The binder covered a surface of the XisI protein made up of strand residues, two stretches of loop and parts of the adjoining helices. It offered aromatic rings, histidines, acidic side chains and backbone groups as potential partners.

Target sequence: METFTGVTNCSTALLQILKNYCNILNRHKNNSINNTVISKIIVSDDKTRYLVIREGWKDTQRIHSLIFDAEIRNNKIWLHHDGLDYGITEELLAAGIPKEQIVLAFHPPHIRQHTGYGIS

Starting binder, a 65-residue minibinder: MEELLKRLKKVMKKLEKKAKTDPGLDKEQYKSDKYLAKYYIEHPKAVSEKYVRRLIRMSEELLAQ

Structure prediction before any mutation:
């Protein structure tokens, strides 16, 4: 039986969820000649930092933005930026990651106690 | 975002009123929701809309208790 208490378990769940999200986001690429925007997952060499960037062109408008940034640290998932339209926190909970192991790190430390998620 | 923050303010006013009149209200959860709401209202660019919607839902559930 696999547990979700280690860095590897959090990493596996997070990556699987992000891959599913990017597959959904990207399956409509090339729907329009004038829209080349795609979402890409970038993982750090040590497998502790997970980014999603959105890049391409809508007509003449350059699209280039960070839409997700998470860090695996101290057996927890630290959400530094969450611009996904999908419910990443709900997906993590459904995968068996308890609320205490998810830190909404885009809140200052003194606010985190009010989020209902991990504090540190 | 402006519409969500208006909704959040309305829910927080209802909770404030209930906190004065209903001894059964979970006052610690109300205070916690109030602090988080204050942060989102003061720093709307710091969070995405889905987290403001989450707080609205949490506060509405608290009202319904």
């Amino acid at each position: 039986m696999e547990t979700f208490t280690g860095v590897t378990n959090c990493s596996t769940a997070l990556l699987q969820i992000l891959k599913n999200y990017c597959n959904i986001l990207n399956r409509h690429k090339n729907n329009s000649i004038n829209n080349t925007v795609i979402s890409k997952i970038i993982v750090s060499d040590d497998k502790t930092r997970y980014l999603v960037i959105r890049e391409g062109w809508k007509d003449t408008q350059r699209i280039h933005s960070l839409i997700f940034d998470a860090e695996i640290r101290n057996n927890k998932i630290w959400l530094h930026h969450d611009g996904l339209d999908y419910g990443i926190t709900e997906e993590l909970l459904a995968a068996g990651i308890p609320k205490e192991q998810i830190v909404l790190a885009f809140h200052p430390p003194h606010i985190r106690q009010h989020t209902g998620y991990g504090i540190s | 975002m402006e519409e969500l923050l208006k909704r959040l303010k309305k829910v927080m006013k209802k909770l404030e009123k209930k906190a004065k009149t209903d001894p059964g209200l979970d006052k610690e959860q109300y205070k916690s929701d109030k602090y988080l709401a204050k942060y989102y209202i003061e720093h709307p660019k710091a969070v995405s809309e889905k987290y403001v919607r989450r707080l609205i839902r949490m506060s509405e559930e608290l009202l319904a208790q």

All structures and effects were computed, and none was measured by experiment. Each variant was compared with the reference, the best design up to that point. Substitutions always refer to the binder.

## Variant 1: M12I

Binding to the target was assessed for M12I, and the variant was predicted to bind about as strongly as the reference. Position 12, in the binder's first helix, made no consistent target contact as either methionine or isoleucine. The starting design remained the reference.

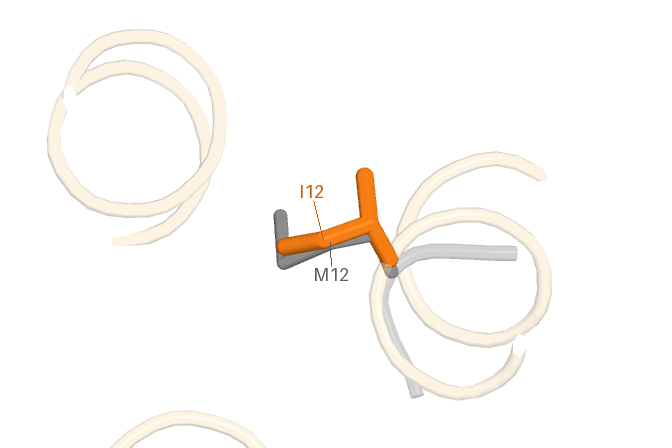
M12I, with no target residue near enough to draw; close-ups show the old side chain in gray, the new in orange and target residues in blue. In every panel, a dashed line is a polar contact in that particular model; the text follows the consensus of the predictions, so the two can differ.

## Variant 2: S32L/Y39M/Y40L/Y51F

For S32L/Y39M/Y40L/Y51F, binding was expected to be far weaker than the reference's. In the binder's second helix, S32 and Y40 had hydrogen-bonded to target H114 and H107, respectively, while Y39 lay against target H107, P108 and I111. Y51, in the third helix, had hydrogen-bonded to target D82. The variant lacked all four hydroxyl groups and could not be placed reliably on the target. No single substitution could be blamed, and the set was dropped.

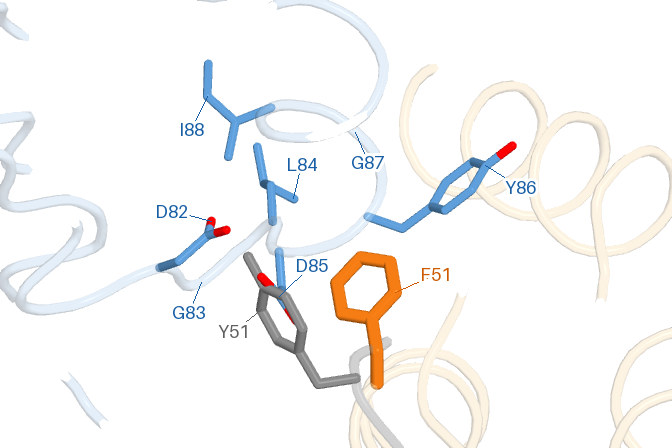
Y51F with target D82 and the stretch from G83 to I88.

## Variant 3: S32Y/Y40Q/A46Y/K50I

Next to the reference, S32Y/Y40Q/A46Y/K50I was predicted to bind much worse. It replaced both binder residues that hydrogen-bonded to the target histidines and enlarged a loop residue near target F106. It also removed the third-helix lysine that formed a salt bridge with target D82. No reliable binding mode emerged to separate these effects, and the variant was discarded.

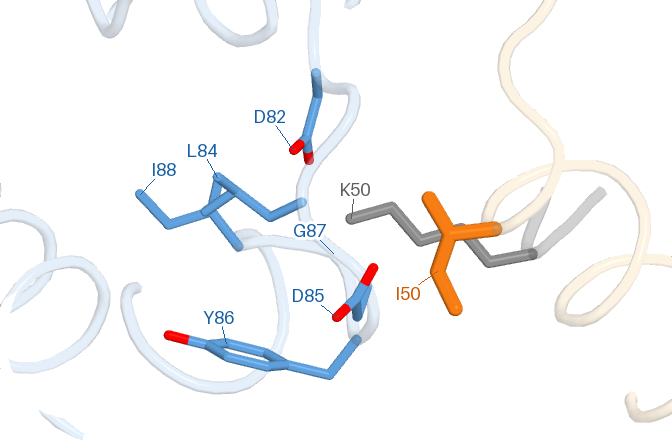
K50I with target D82 and L84 to I88.

## Variant 4: D33Y/K50A

Once D33Y/K50A was introduced, the modelled interaction strengthened. Position 33, in the second helix, had no lasting target contact before or after. K50 gave up its salt bridge and its hydrogen bonds to the backbone of target L84 and Y86. The alanine instead rested against Y86, and binder R53 gained a hydrogen bond to the backbone of target D85.

A small side chain may have let this target loop settle against the binder, although neither substitution was tested alone. The pair was carried forward as the new reference.

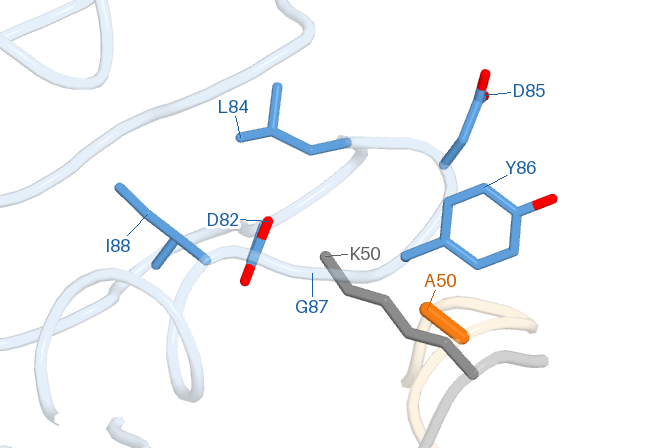
K50A with target D82 and L84 to I88.

## Variant 5: Y35M

When Y35M was evaluated, it came out ahead of the reference in predicted binding. Both side chains, projecting from the second helix, lay against target H114, so the contacts did not explain the gain. Flexible methionine may have fitted the histidine ring better than rigid tyrosine. Y35M was retained.

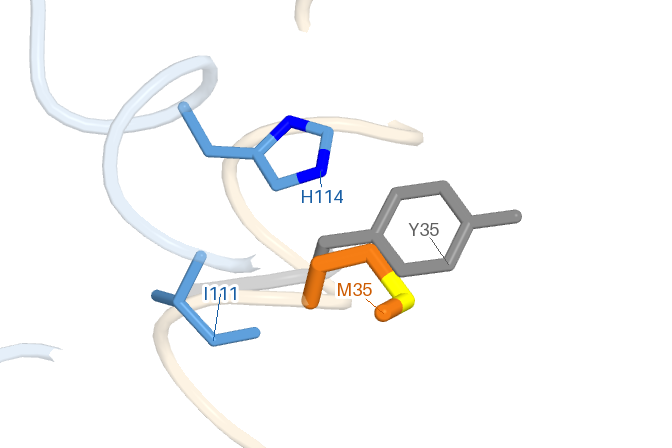
Y35M with target I111 and H114.

## Variant 6: S32L

S32L, this time alone, greatly hurt predicted binding. Leucine touched target H114 and T115 but could not reproduce serine's hydrogen bond to H114. Binder M35 gained contact with target I111, while binder L36 lost its packing against H114 and T115, and binder Y40 its packing against target H107. The bulkier, nonpolar side chain apparently disturbed the seating of the second helix, and it was not kept.

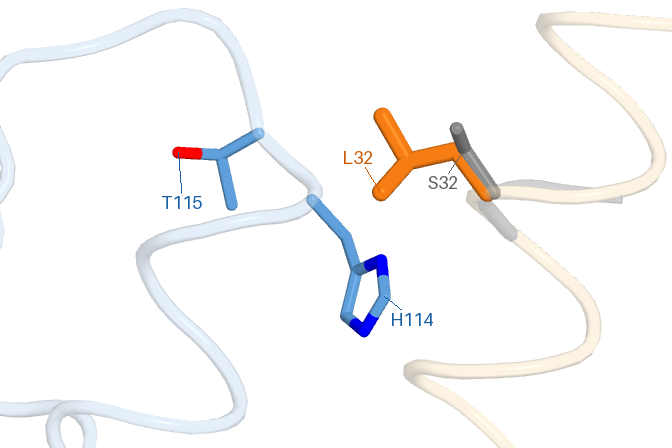
S32L with target H114 and T115, the old binder superimposed on the new pose.

## Variant 7: Y51S

The Y51S variant was computed to bind far less strongly than the reference. Tyrosine had hydrogen-bonded to target D82 while nestling against D82, T89, L104 and F106. Serine only grazed target F106 and H107.

Binder R54 and R57 found new contacts, but binder Y39, S48 and R54 lost hydrogen bonds to the target backbone. Serine was probably too short either to fill the site or to bring its hydroxyl to D82. Y51 was therefore preserved.

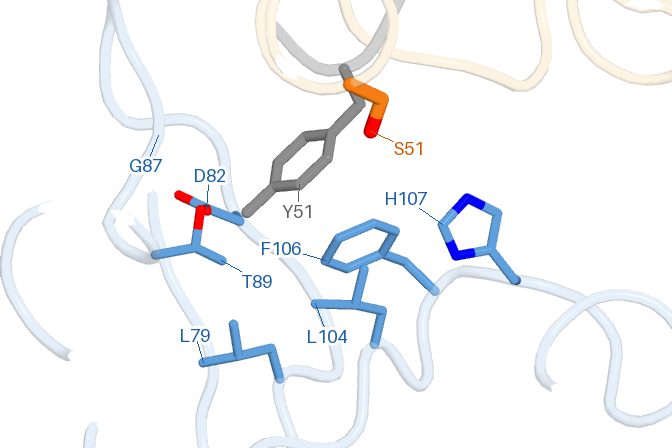
Y51S with target L79, D82, G87, T89, L104, F106 and H107.

## Variant 8: S32D

For S32D, the expectation was stronger binding than the reference's. Aspartate kept both the hydrogen bond and the packing with target H114, although binder R54 lost its contacts with target T115 and Y117. A carboxylate can be a stronger hydrogen-bond partner for histidine than a hydroxyl, which may account for the gain. Together with S32L, this suggested a preference for a compact, polar side chain. S32D joined the reference.

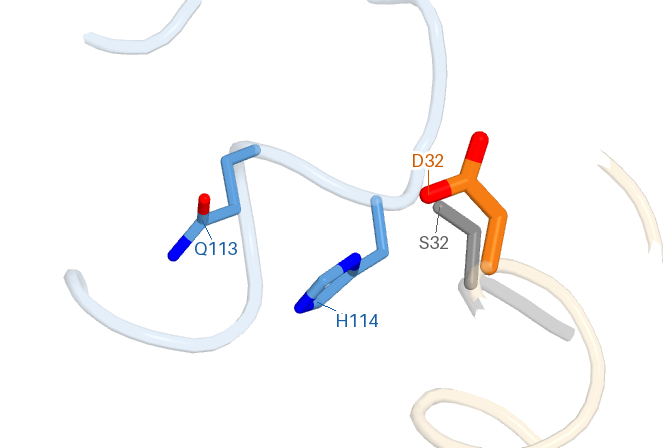
S32D with target Q113 and H114.

## Variant 9: A46Q

Compared with the reference, A46Q bound about equally well in the prediction. Glutamine, like alanine, only brushed target F106 from the binder's loop. The hydrogen bond from binder Y39 to the F106 backbone disappeared without evident cost. The reference was unchanged.

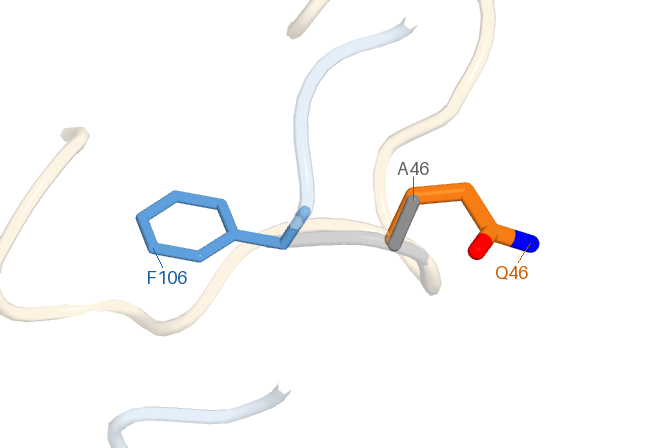
A46Q with target F106.

## Variant 10: K45E

With K45E in place, the computed interaction persisted essentially unaltered. Neither residue at this loop position engaged the target consistently, which probably explained why reversing the charge mattered so little. The substitution was not adopted.

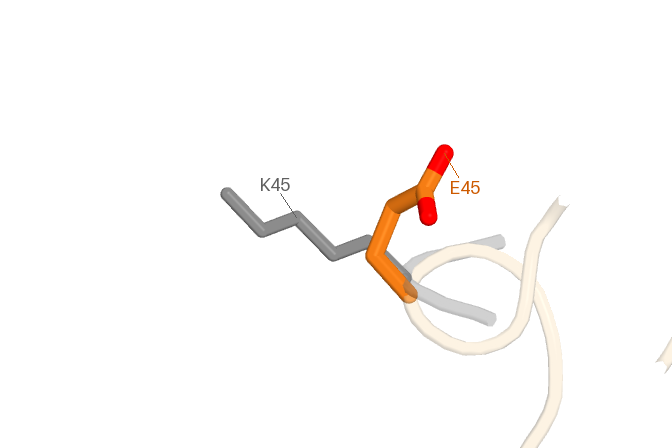
K45E, with no target residue close enough to be shown.

## Variant 11: D32L/Y40P/Y51R/R54D

On evaluation, D32L/Y40P/Y51R/R54D fell far behind the reference in predicted binding. It removed the side chains that hydrogen-bonded to target H114, H107 and D82, and reversed a charge near target T89 and Y117. Proline may also have distorted the second helix. The complex could not be modelled with confidence, so individual contributions remained unknown, and the set was rejected.

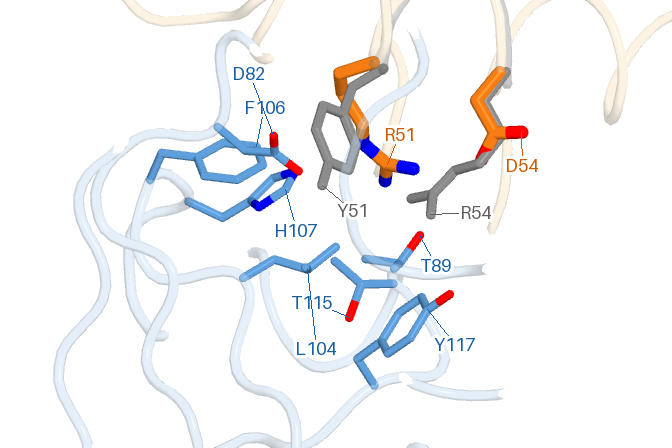
Y51R and R54D with target D82, T89, L104, F106, H107, T115 and Y117, the variant superimposed on the earlier design's pose.

## Variant 12: Y39M/R54T

The Y39M/R54T pair hurt predicted binding. Methionine still covered target H107, P108 and I111 but lacked tyrosine's hydrogen bond to the F106 backbone. Threonine lost arginine's marginal contacts with target T89 and Y117. Because A46Q had shed the same hydrogen bond harmlessly, the missing aromatic ring or the change at position 54 may have mattered more. Neither substitution was kept.

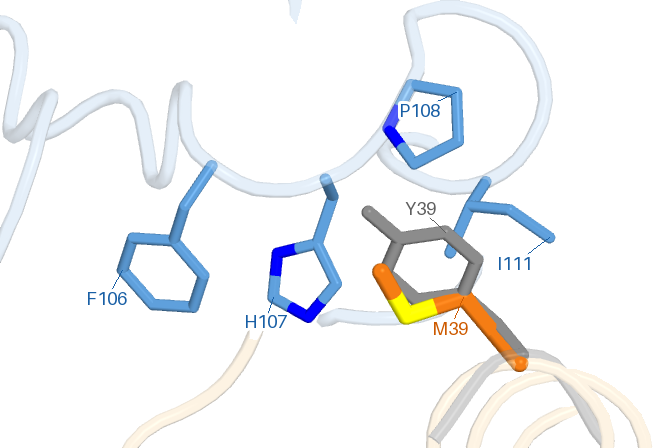
Y39M with target F106, H107, P108 and I111.

## Variant 13: V47E/R54N

Binding was next assessed for V47E/R54N, which was modelled as binding far less strongly than the reference. In the binder's loop, valine had lightly touched target F106, whereas glutamate lay against target H81. N54 only skimmed target Y86, and binder Y39 and S48 lost their hydrogen bonds to the target backbone. A charge beside the hydrophobic F106 may have displaced the binder's loop, but R54N could also have contributed. Both were discarded.

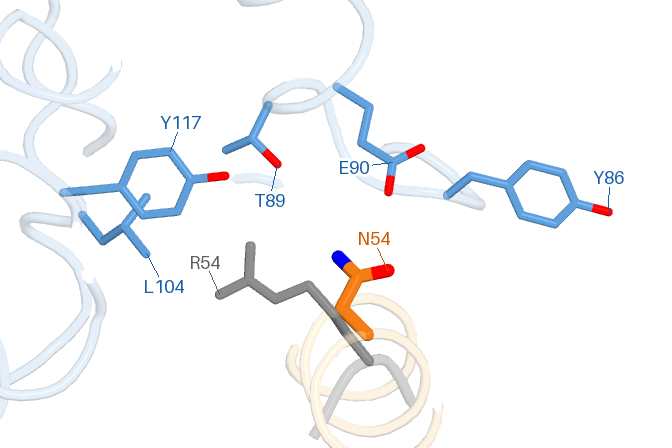
R54N with target Y86, T89, E90, L104 and Y117.

## Variant 14: K31H/K38E/S48Q/R54M

For K31H/K38E/S48Q/R54M, binding was expected to exceed the reference's. In the binder's loop, Q48 kept serine's hydrogen bond to the backbone of target D82 and added packing against H81, D82 and G83. H31 made slight contact with target H114, and M54 with target Y86, G87 and T89. Position 38 stayed clear of the target.

The longer reach of glutamine was a plausible contributor, but no variant isolated it. All four substitutions were carried forward.

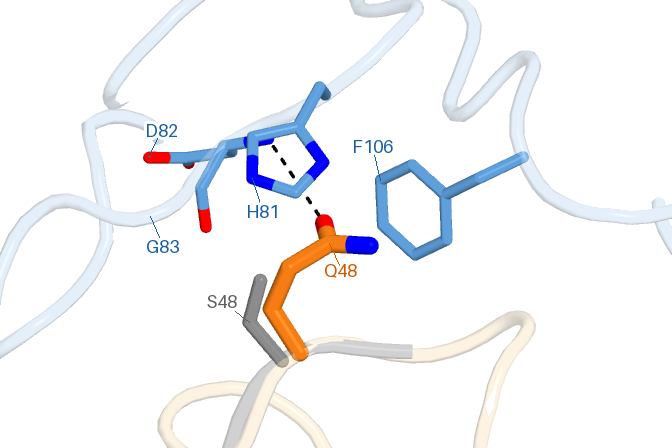
S48Q with target H81, D82, G83 and F106.

## Variant 15: A46Y

Set beside the reference, A46Y was predicted to bind about equally well. Even a large aromatic side chain made only glancing contact with target F106. As with A46Q, the extra bulk appeared to find little to engage, and alanine was retained.

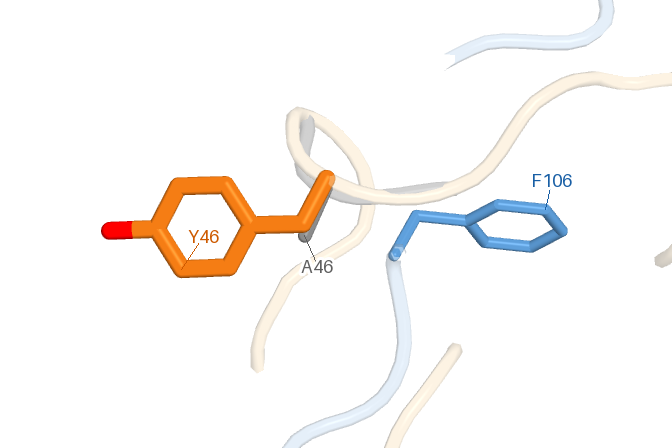
A46Y with target F106.

## Variant 16: Y40W

Once Y40W was introduced, the modelled interaction weakened sharply. Tryptophan still hydrogen-bonded to target H107 and lay against it. However, binder Y39 lost its hydrogen bond to the backbone of target F106, and binder V47 lost its packing on that residue. The larger ring may have shifted its neighbours, though these contacts did not fully explain so large a drop. Y40W was rejected.

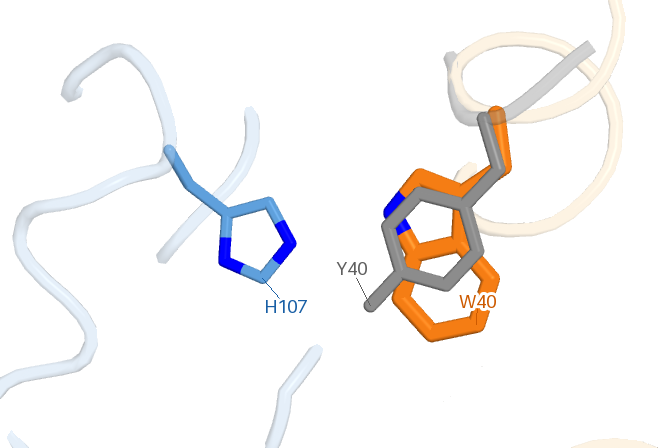
Y40W with target H107.

## Variant 17: Y40F

When Y40F was evaluated, it finished far behind the reference in predicted binding. Phenylalanine stayed against target H107 but had no hydroxyl to bond with it. Binder Y39 and V47 lost the same F106 contacts as with tryptophan, and Y39 also lost its packing on H107. The position seemed to require both tyrosine's shape and its hydroxyl, so Y40 was kept.

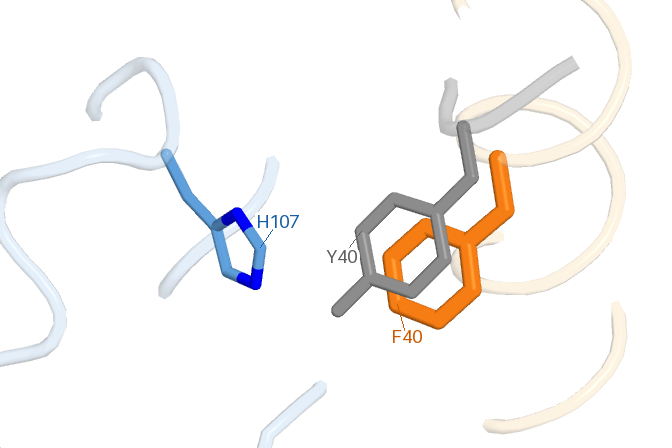
Y40F with target H107.

## Final design and target preferences

The best design was variant 14, which carried K31H/D32-containing changes accumulated from successive references, in full K31H/S32D/D33Y/Y35M/K38E/S48Q/K50A/R54M. Its interface was modelled with confidence, and it was predicted to bind far better than the starting design.

Final sequence: MEELLKRLKKVMKKLEKKAKTDPGLDKEQYHDYKMLAEYYIEHPKAVQEAYVRMLIRMSEELLAQ

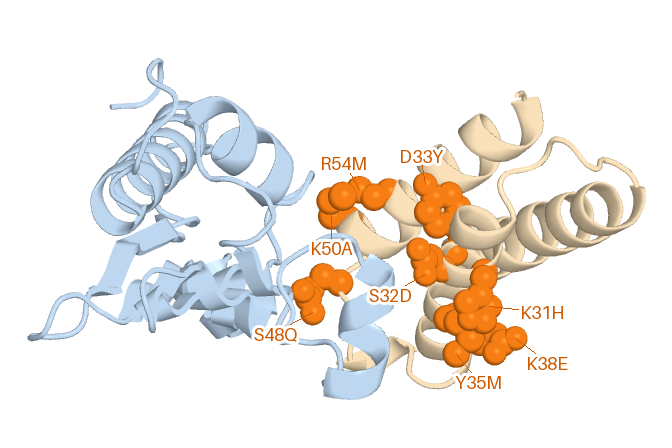
The final complex, with the target in pale blue, the binder in pale orange and side chains that differ from the start as orange spheres.

The predictions favored tyrosine at binder position 40, against target H107, and at position 51, where it bonded to target D82 and covered T89, L104 and F106. At target H114, they favored a compact, polar partner at binder position 32, preferably aspartate, supported by binder M35 and L36.

With less certainty, because these positions were changed only in combinations, they favored Y39 over target H107, P108 and I111, nonpolar V47 beside target F106, Q48 along target H81 to G83, and small A50 against target Y86. Binder R53 added a hydrogen bond to the backbone of target D85. Binder positions 12, 45 and 46 tolerated the substitutions tried.

The predictions argued against leucine at binder position 32, serine at 51, tryptophan or phenylalanine at 40, and replacing several of these hydrogen-bonding residues at once.